# Interface variants of a minibinder against a WGR domain-containing protein

Target, a WGR domain-containing protein: MSRSLCLTRQCLGLVTRIECVIKPLAGDNGRWTLLCAAGMSGAQPSAVKAQGPFYGPSVAEEALTAIAESLALQGYVECSEAPIWRLHLQAELRRVNGERHNPSGPFQRHPETDGQS

Starting minibinder, 93 residues: SRRRTLRFLQRAARDLEAEGFRRFGLRGGDIITPEKLDEIREFLLEKVREDADARELIEHYVDVMREFNDPRMTFRIFLRLLQEMVRQYAALR

Modelled complex:
Amino acid sequence: MSRSLCLTRQCLGLVTRIECVIKPLAGDNGRWTLLCAAGMSGAQPSAVKAQGPFYGPSVAEEALTAIAESLALQGYVECSEAPIWRLHLQAELRRVNGERHNPSGPFQRHPETDGQS
Amino acid sequence: SRRRTLRFLQRAARDLEAEGFRRFGLRGGDIITPEKLDEIREFLLEKVREDADARELIEHYVDVMREFNDPRMTFRIFLRLLQEMVRQYAALR
């Protein structure tokens, strides 16, 4: 199981939540990514981000640790609750993997599947 | 008071929407760059400068957005999410 992390911070009764996970990238070339989602705990994430590529899971884990330490300085506290944005992070991983298959950019806009969501 | 804080937050979000095109050159579908996010942060903090709680909430929320600036975040989505934060604050006891 890839390492994951959940952090929260309260501000005047509102809870901000950050969920991060490291995952291997498609293509099996030893590259990994760090996925993070952030937002209000009772809603969809306000931001979803991927960092990388990282060469090997240990480098990705170091990046995760650095983010956790930075967020702790900002008042975030680790939580042991089950993740609530796993699907959003999985969608971001799919997006990143699709962009790697088309490095010339996002101009492959032929699928018009607006009704699938 | 919470009611006063809420009014400042609601006005700040409304003013951002009304001034986004003129002040920042942002239409709803435009991507918010890190530089634009910094400009928006300063705008919002100025709008709520008279209310310490509203400033703290704006700083808290925008700091998260700055740290994890999603490169696909549009101005429309940012406004919607800001309004969601304001609505959640209004629902607190």
């Amino acid at each position: 199981m890839s390492r994951s992390l959940c952090l929260t911070r309260q501000c005047l009764g509102l809870v901000t939540r950050i969920e991060c996970v490291i995952k291997p990238l498609a293509g099996d070339n030893g590259r990994w990514t760090l996925l993070c989602a952030a937002g209000m705990s009772g809603a969809q994430p306000s931001a979803v981000k991927a960092q990388g590529p990282f060469y090997g899971p240990s480098v990705a884990e170091e990046a995760l640790t650095a983010i956790a330490e930075s967020l702790a300085l900002q008042g975030y506290v680790e939580c042991s609750e089950a993740p609530i944005w796993r699907l959003h992070l999985q969608a971001e991983l799919r997006r990143v993997n699709g962009e790697r298959h088309n490095p010339s950019g996002p101009f492959q806009r032929h699928p018009e599947t607006d009704g699938q969501s | 008071s919470r009611r006063r804080t809420l009014r400042f937050l609601q006005r700040a979000a409304r003013d951002l929407e009304a001034e986004g095109f003129r002040r920042f050159g942002l239409r709803g579908g435009d991507i918010i760059t890190p530089e634009k996010l910094d400009e928006i942060r300063e705008f919002l903090l100025e709008k709520v400068r008279e209310d310490a709680d509203a400033r703290e909430l704006i700083e808290h929320y925008v700091d998260v957005m700055r740290e994890f600036n999603d490169p696909r975040m549009t101005f429309r989505i940012f406004l919607r999410l800001l309004q969601e934060m304001v609505r959640q604050y209004a629902a607190l006891r």

The site centres on the target's strands, which present a largely nonpolar surface including Cys11, Leu14, Ile18, Cys36, Ala38 and Met40. A target loop contributes Leu12 and Gly13, and target helices add Ile67, Leu71 and the charged Glu92 and Arg95. The binder meets this surface mainly through helices 3 and 4 and the loop between them.

All structures and outcomes here are computational predictions, and binding has not been measured. Each mutant is made from, and compared with, the best design so far, called the parent. Edits are always in the binder, and target residues are labelled as such.

## 1. Arg72 to Met

Loop residue Arg72, which becomes Met, forms a salt bridge with target Glu92, hydrogen-bonds to the backbone of target Val48 and lies against the like-charged target Arg95. The mutant performs on a par with the parent in silico and is not retained. Met72 finds no stable contact, and the pose shifts. The arginine's favorable interactions may be offset by charge repulsion.

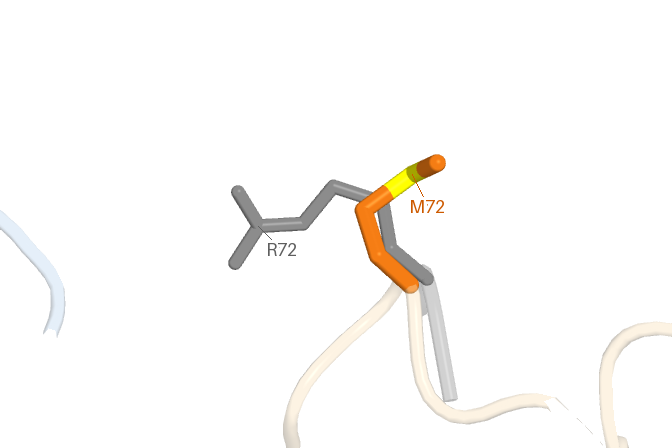
Arg72 to Met, with the old binder overlaid on the new pose, the old side chain gray and the new orange; target residues, elsewhere blue, are too distant to be drawn. Throughout, dashed lines are the polar contacts of just the one model drawn; the text counts only contacts that most of the models share.

## 2. Glu67 to Phe

Phe replaces Glu67, a helix 3 residue that only grazes target Lys49 and Gln74. In silico, this mutant outperforms the parent and takes its place. Phe67 packs against target Ile18, Ile67 and Leu71, while binder Phe68 trades target Ile18 for Val48. An aromatic ring probably suits this aliphatic patch, where a carboxylate would be costly to bury.

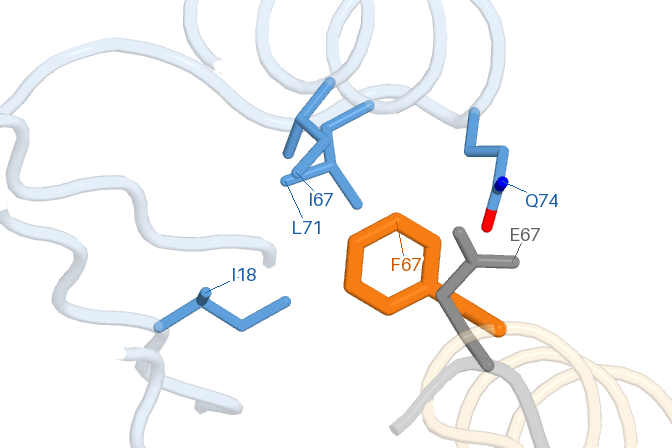
Glu67 to Phe, with target Ile18, Ile67, Leu71 and Gln74.

## 3. Phe68 to Leu

Phe68 in helix 3 is changed to Leu. The ring covers target Cys36 to Ala38 and Ala47 to Lys49, and its backbone hydrogen-bonds to target Lys49. Computed performance is essentially unchanged, so the parent stays. Leu68 keeps the hydrogen bond but packs only against target Ala38 and Ala47, suggesting that the ring is dispensable.

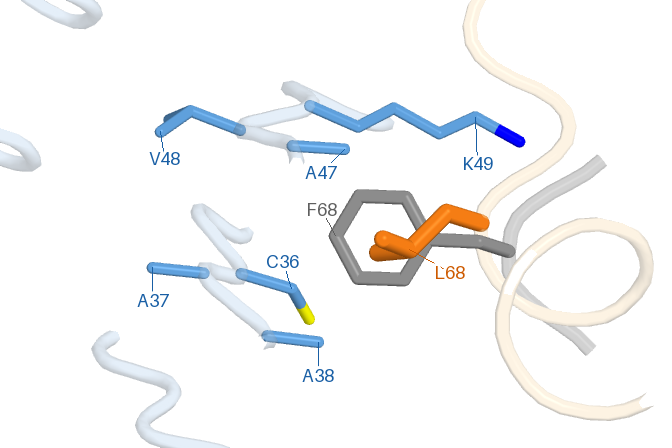
Phe68 to Leu, beside target Cys36 to Ala38 and Ala47 to Lys49.

## 4. Positions 53, 57 and 92

The edits are Asp53 to Ile, Leu57 to Ile and Leu92 to Tyr. In helix 3, Asp53 touches target Leu12, and Leu57 touches target Cys11 and Leu12; near the C terminus, Leu92 rests on target Gly13 and Leu14. The mutant greatly underperforms the parent in silico and is discarded. No reliable pose emerges. A β-branched residue can strain a helix, and tyrosine may crowd the target loop, but the effects cannot be separated.

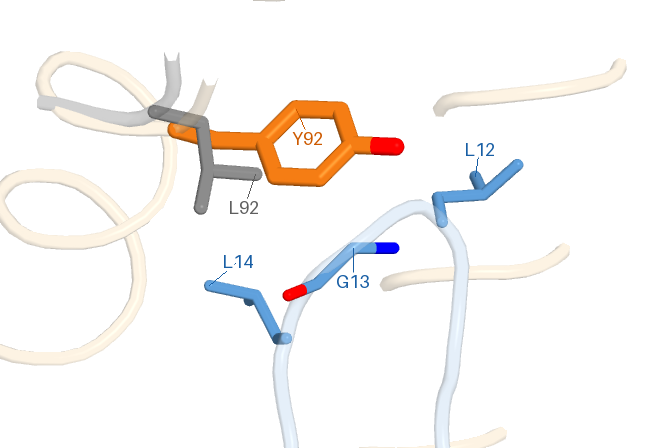
Leu92 to Tyr, overlaid on the parent's pose, with target Leu12, Gly13 and Leu14.

## 5. Phe68 to Met

Phe68, still lying across the target strands around Ala38 and Val48, now becomes Met. The result outperforms the parent in silico, and the edit is carried forward. Met68 contacts target Cys36, Ala38, Ala47, Val48 and Lys49, and the backbone hydrogen bond to target Lys49 now comes from binder Phe67. A flexible chain may cover this surface more fully than leucine while letting the helix settle better than phenylalanine does.

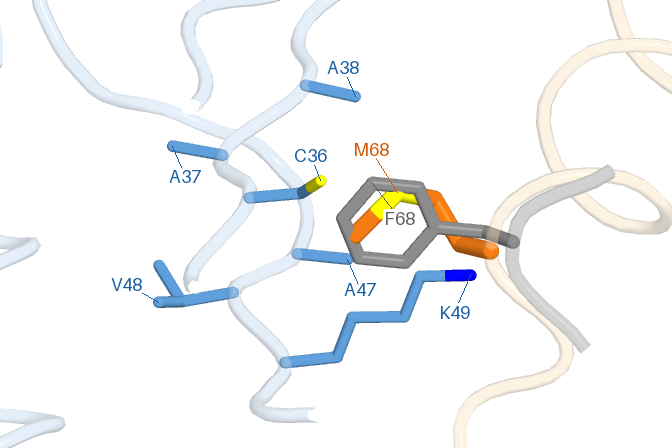
Phe68 to Met, beside target Cys36 to Ala38 and Ala47 to Lys49.

## 6. Phe67 to Asn

Asn is substituted for Phe67, which sits on target Ile18, Ile67 and Leu71. The mutant underperforms in silico, and Phe67 is kept. Asn67 hydrogen-bonds to target Gln74 but gives up the nonpolar packing and the backbone bond to target Lys49. The polar contact apparently cannot compensate for uncovering the patch.

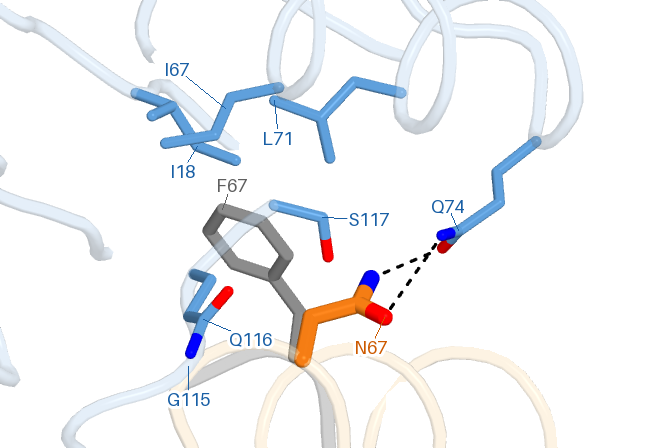
Phe67 to Asn, with target residues including Ile18, Ile67, Leu71 and Gln74.

## 7. Positions 56 and 85

Glu56 to Trp is paired with Met85 to Tyr. Glu56, in helix 3, lies against target Cys11 and Leu12, and Met85, in helix 4, against target Leu14 and Met40. In silico the pair underperforms by a wide margin and is dropped. Both rings touch the same residues as their predecessors, so the contacts do not explain the loss. Either could be too bulky.

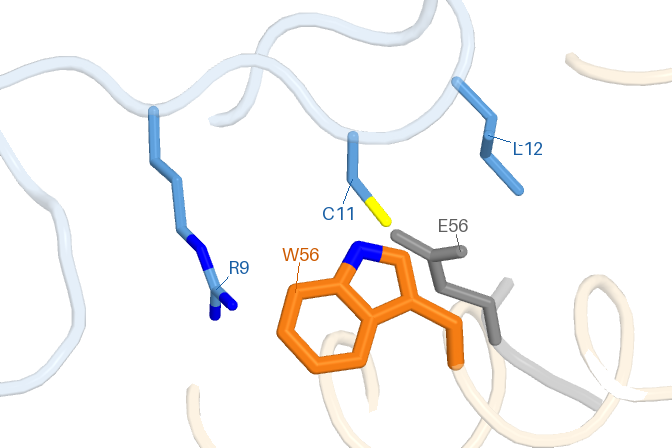
Glu56 to Trp, with target Arg9, Cys11 and Leu12.

## 8. Positions 56 and 64

This mutant combines Glu56 to Lys with Val64 to Leu. Glu56 contacts target Cys11 and Leu12, whereas Val64, further along helix 3, scarcely reaches target Thr16, Ala38 and Tyr76. Mutant and parent are about level in silico, and neither edit is kept. Leu64 packs against target Thr16, Ile18 and Ala38, and binder Leu57 gains target Leu14, but Lys56 loses target Cys11. The effects may be small or may cancel.

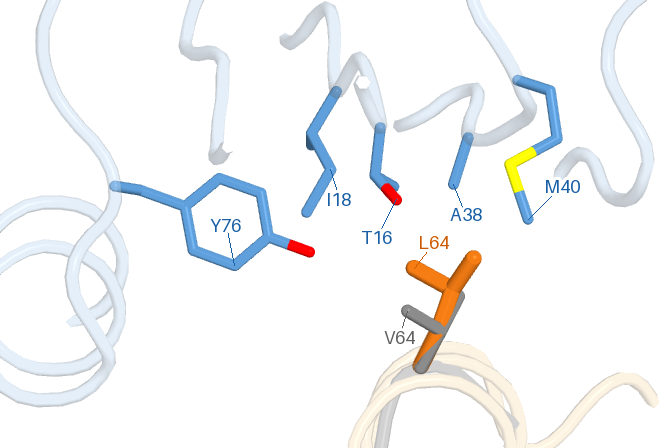
Val64 to Leu, with target Thr16, Ile18, Ala38, Met40 and Tyr76.

## 9. Positions 29 and 60

Gly29 to Asp alters a loop position with no persistent target contact. His60 to Gln alters a helix 3 residue that hydrogen-bonds to target Arg9 and Thr16 and touches target Cys11. Together they outperform the parent in silico and are adopted. Gln60 preserves those hydrogen bonds and adds another to target Tyr76. Its flexible amide plausibly fits this polar cluster better, although a contribution from Asp29 is not excluded.

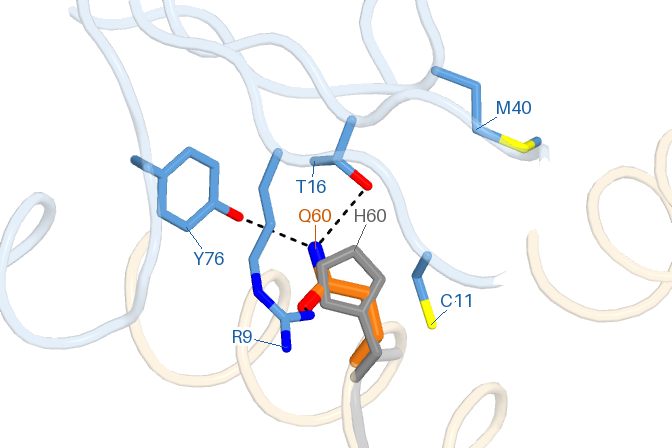
His60 to Gln, with target Arg9, Cys11, Thr16, Met40 and Tyr76.

## 10. Glu56 to Gly

Glu56, resting on target Cys11 and Leu12, is reduced to Gly. The mutant underperforms severely in silico, leaving the parent in place. Gly56 only brushes target Cys11, and binder Gln60 loses its contact with that residue and its hydrogen bond to target Tyr76. Glycine has a low helix propensity and probably loosens this part of helix 3.

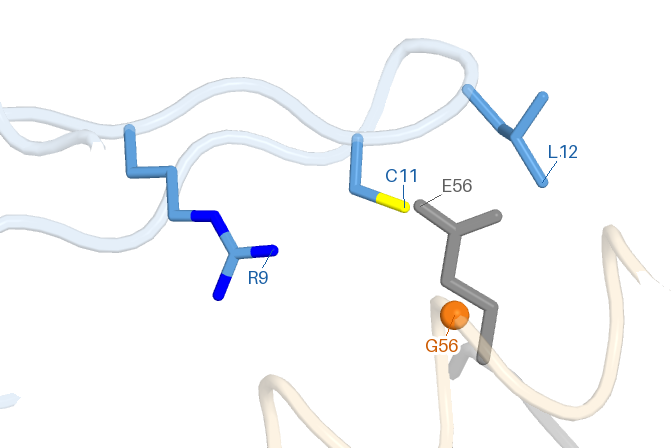
Glu56 to Gly, with target Arg9, Cys11 and Leu12.

## 11. Positions 57, 72 and 89

Leu57 to Phe, Arg72 to Lys and Tyr89 to His are made together. Leu57 contacts target Cys11 and Leu12; Arg72 engages target Val48, Glu92 and Arg95; and Tyr89, in helix 4, covers target Leu14. The combination strongly underperforms in silico and is set aside. The binder cannot be placed with confidence. Since position 72 tolerates Met, disturbed packing around target Leu12 and Leu14 seems the likelier cause, though no edit is isolated.

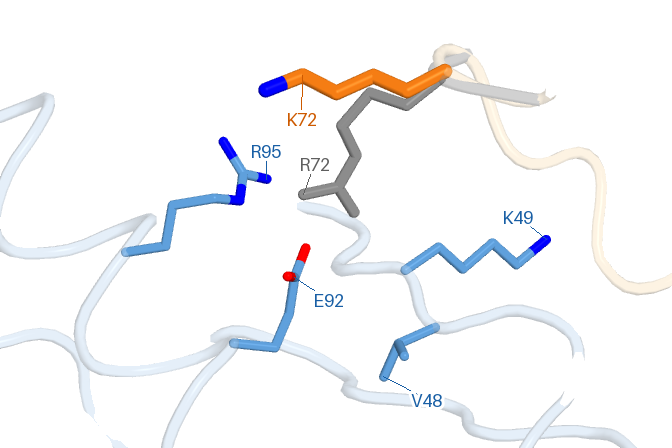
Arg72 to Lys, overlaid on the parent's pose, with target Val48, Lys49, Glu92 and Arg95.

## 12. Positions 53, 56 and 67

Helix 3 receives Asp53 to Leu, Glu56 to Gly and Phe67 to Ile. Asp53 touches target Leu12, Glu56 touches target Cys11 and Leu12, and Phe67 covers target Ile18, Ile67 and Leu71. This mutant heavily underperforms the parent in silico and is not pursued. Its pose is too uncertain to assign contacts. Gly56 causes a large loss alone in mutant 10 and could account for this one, leaving the other edits unresolved.

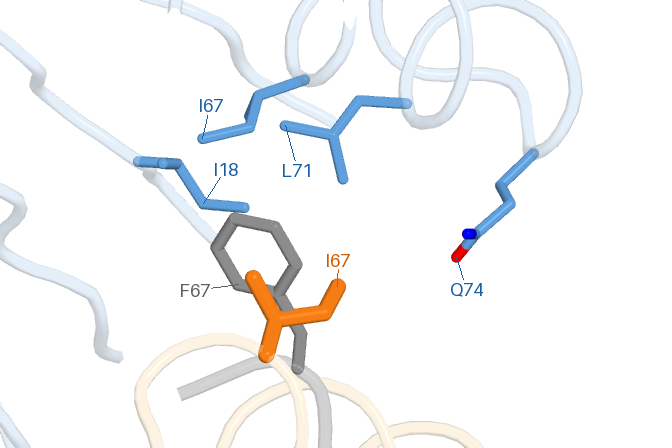
Binder Phe67 to Ile, with target Ile18, Ile67, Leu71 and Gln74.

## 13. Positions 29, 61 and 64

The edits are Asp29 to Gly, Tyr61 to Phe and Val64 to Met. Neither Asp29 nor Tyr61 contacts the target consistently, and Val64 only skims target Thr16, Ala38 and Tyr76. The mutant outperforms in silico and becomes the parent.

Met64 packs against target Thr16, Ala38 and Gly39, while Gly29 and Phe61 make no stable contact. Binder Gln60 now hydrogen-bonds to the backbones of target Arg9 and Leu14, replacing its earlier bonds to target Arg9 and Tyr76. Binder Leu57 gains target Leu14, and binder Glu56 eases off target Leu12. Methionine's longer reach is a plausible cause, but it is not tested alone.

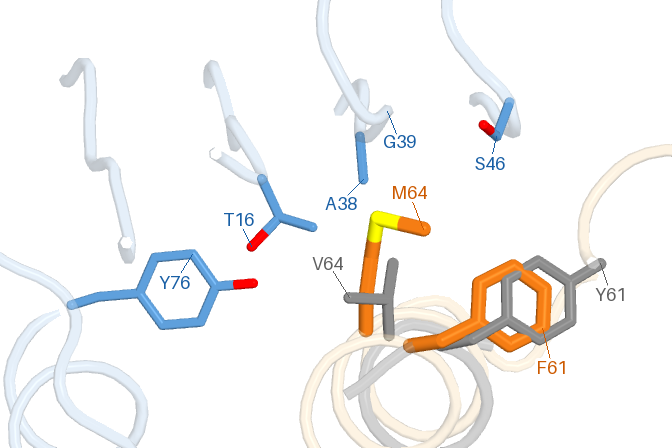
Val64 to Met and Tyr61 to Phe, with target Thr16, Ala38, Gly39, Ser46 and Tyr76.

## 14. Positions 56, 69 and 81

Glu56 to Ala accompanies Asn69 to Leu and Leu81 to Ala. Glu56 now only grazes target Cys11 and Leu12, loop residue Asn69 has no lasting contact, and Leu81 in helix 4 rests on target Ser46. In silico the set outperforms the parent, and all three edits are kept.

Ala56, Leu69 and Ala81 lightly touch target Cys11, Lys49 and Ser46, respectively. Binder Asp70 gains packing against target Lys49, but binder Gln60, Arg72 and Tyr89 lose interactions with target Cys11, Val48 and Leu14, respectively. These contacts do not clearly explain the gain. Tolerance of helix-favoring alanine does fit a backbone explanation for the Gly56 result.

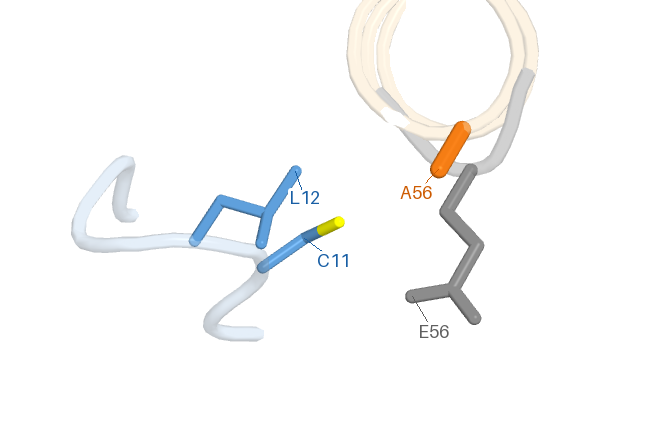
Glu56 to Ala, with target Cys11 and Leu12.

## 15. Positions 64 and 84

Met64 to Ile is combined with Glu84 to His. Met64 lies on target Thr16, Ala38 and Gly39, and Glu84, in helix 4, makes glancing contact with target Met40 and Ala43. By a large margin, the mutant underperforms in silico, so the parent stands. Ile64 exchanges target Gly39 for Ile18, and His84 remains peripheral. Despite added packing elsewhere, binder Gln60 loses its bonds to the backbones of target Arg9 and Leu14. The β-branched isoleucine may displace helix 3, although His84 could also contribute.

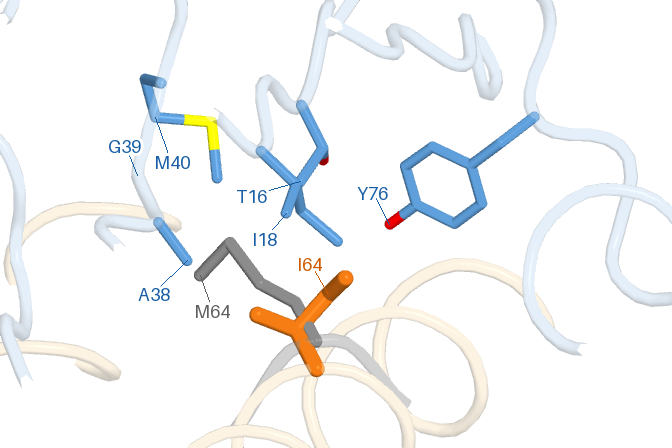
Met64 to Ile, with target Thr16, Ile18, Ala38, Gly39, Met40 and Tyr76.

## 16. Positions 53 and 80

Asp53 to Met changes a residue touching target Leu12, and Arg80 to Lys changes a helix 4 residue with no regular target contact. The mutant roughly matches the parent in silico and is not adopted. Met53 still touches target Leu12 and Lys80 remains uninvolved, suggesting that extra hydrophobicity at this edge adds little.

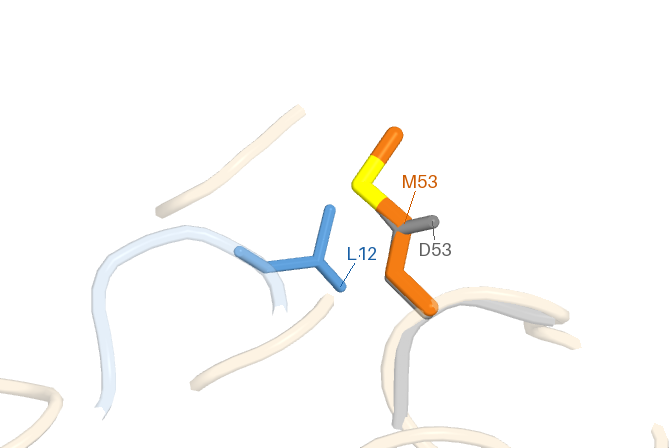
Asp53 to Met, with target Leu12.

## Final design and target preferences

The best design overall is mutant 14: SRRRTLRFLQRAARDLEAEGFRRFGLRGGDIITPEKLDEIREFLLEKVREDADARALIEQFVDMMRFMLDPRMTFRIFLRALQEMVRQYAALR

It far outperforms the starting design in silico and has a confidently predicted interface. It differs from the start by Ala56, Gln60, Phe61, Met64, Phe67, Met68, Leu69 and Ala81.

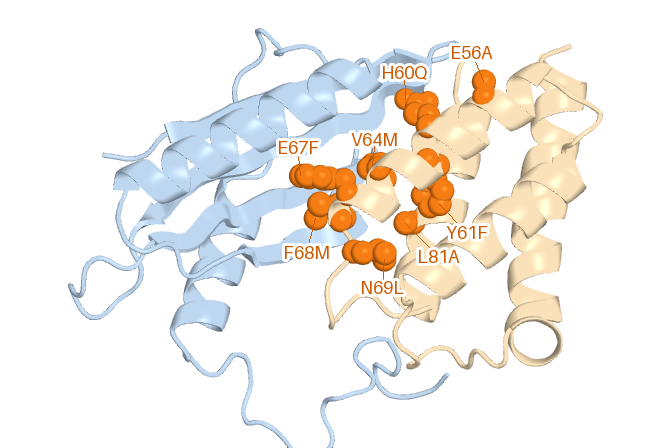
The final complex, with the target pale blue, the binder pale orange and side chains that differ from the start as orange spheres.

The predictions favor a nonpolar face on binder helix 3. Single edits support an aromatic Phe67 against target Ile18, Ile67 and Leu71, and a flexible Met68 across the strands around target Ala38 and Val48. Combined edits point, less firmly, to an unbranched Met64 over target Ala38 and Gly39, and to a Gln60 amide bonding to target Thr16 and nearby backbone.

Around this core, binder Leu57 and Met85 cover target Leu14, Met85 and Gln88 meet target Met40, and Leu92 touches target Gly13. Binder Asp63 and Arg72 form salt bridges with target Arg9 and Glu92, respectively, although Arg72 appears replaceable.

The predictions disfavor glycine at binder position 56 and polar or acidic side chains at 67. More tentatively, they argue against β-branching at 57 and 64 and against introducing bulky rings at 56, 57, 85 or 92, around the target's Cys11 to Leu14 segment.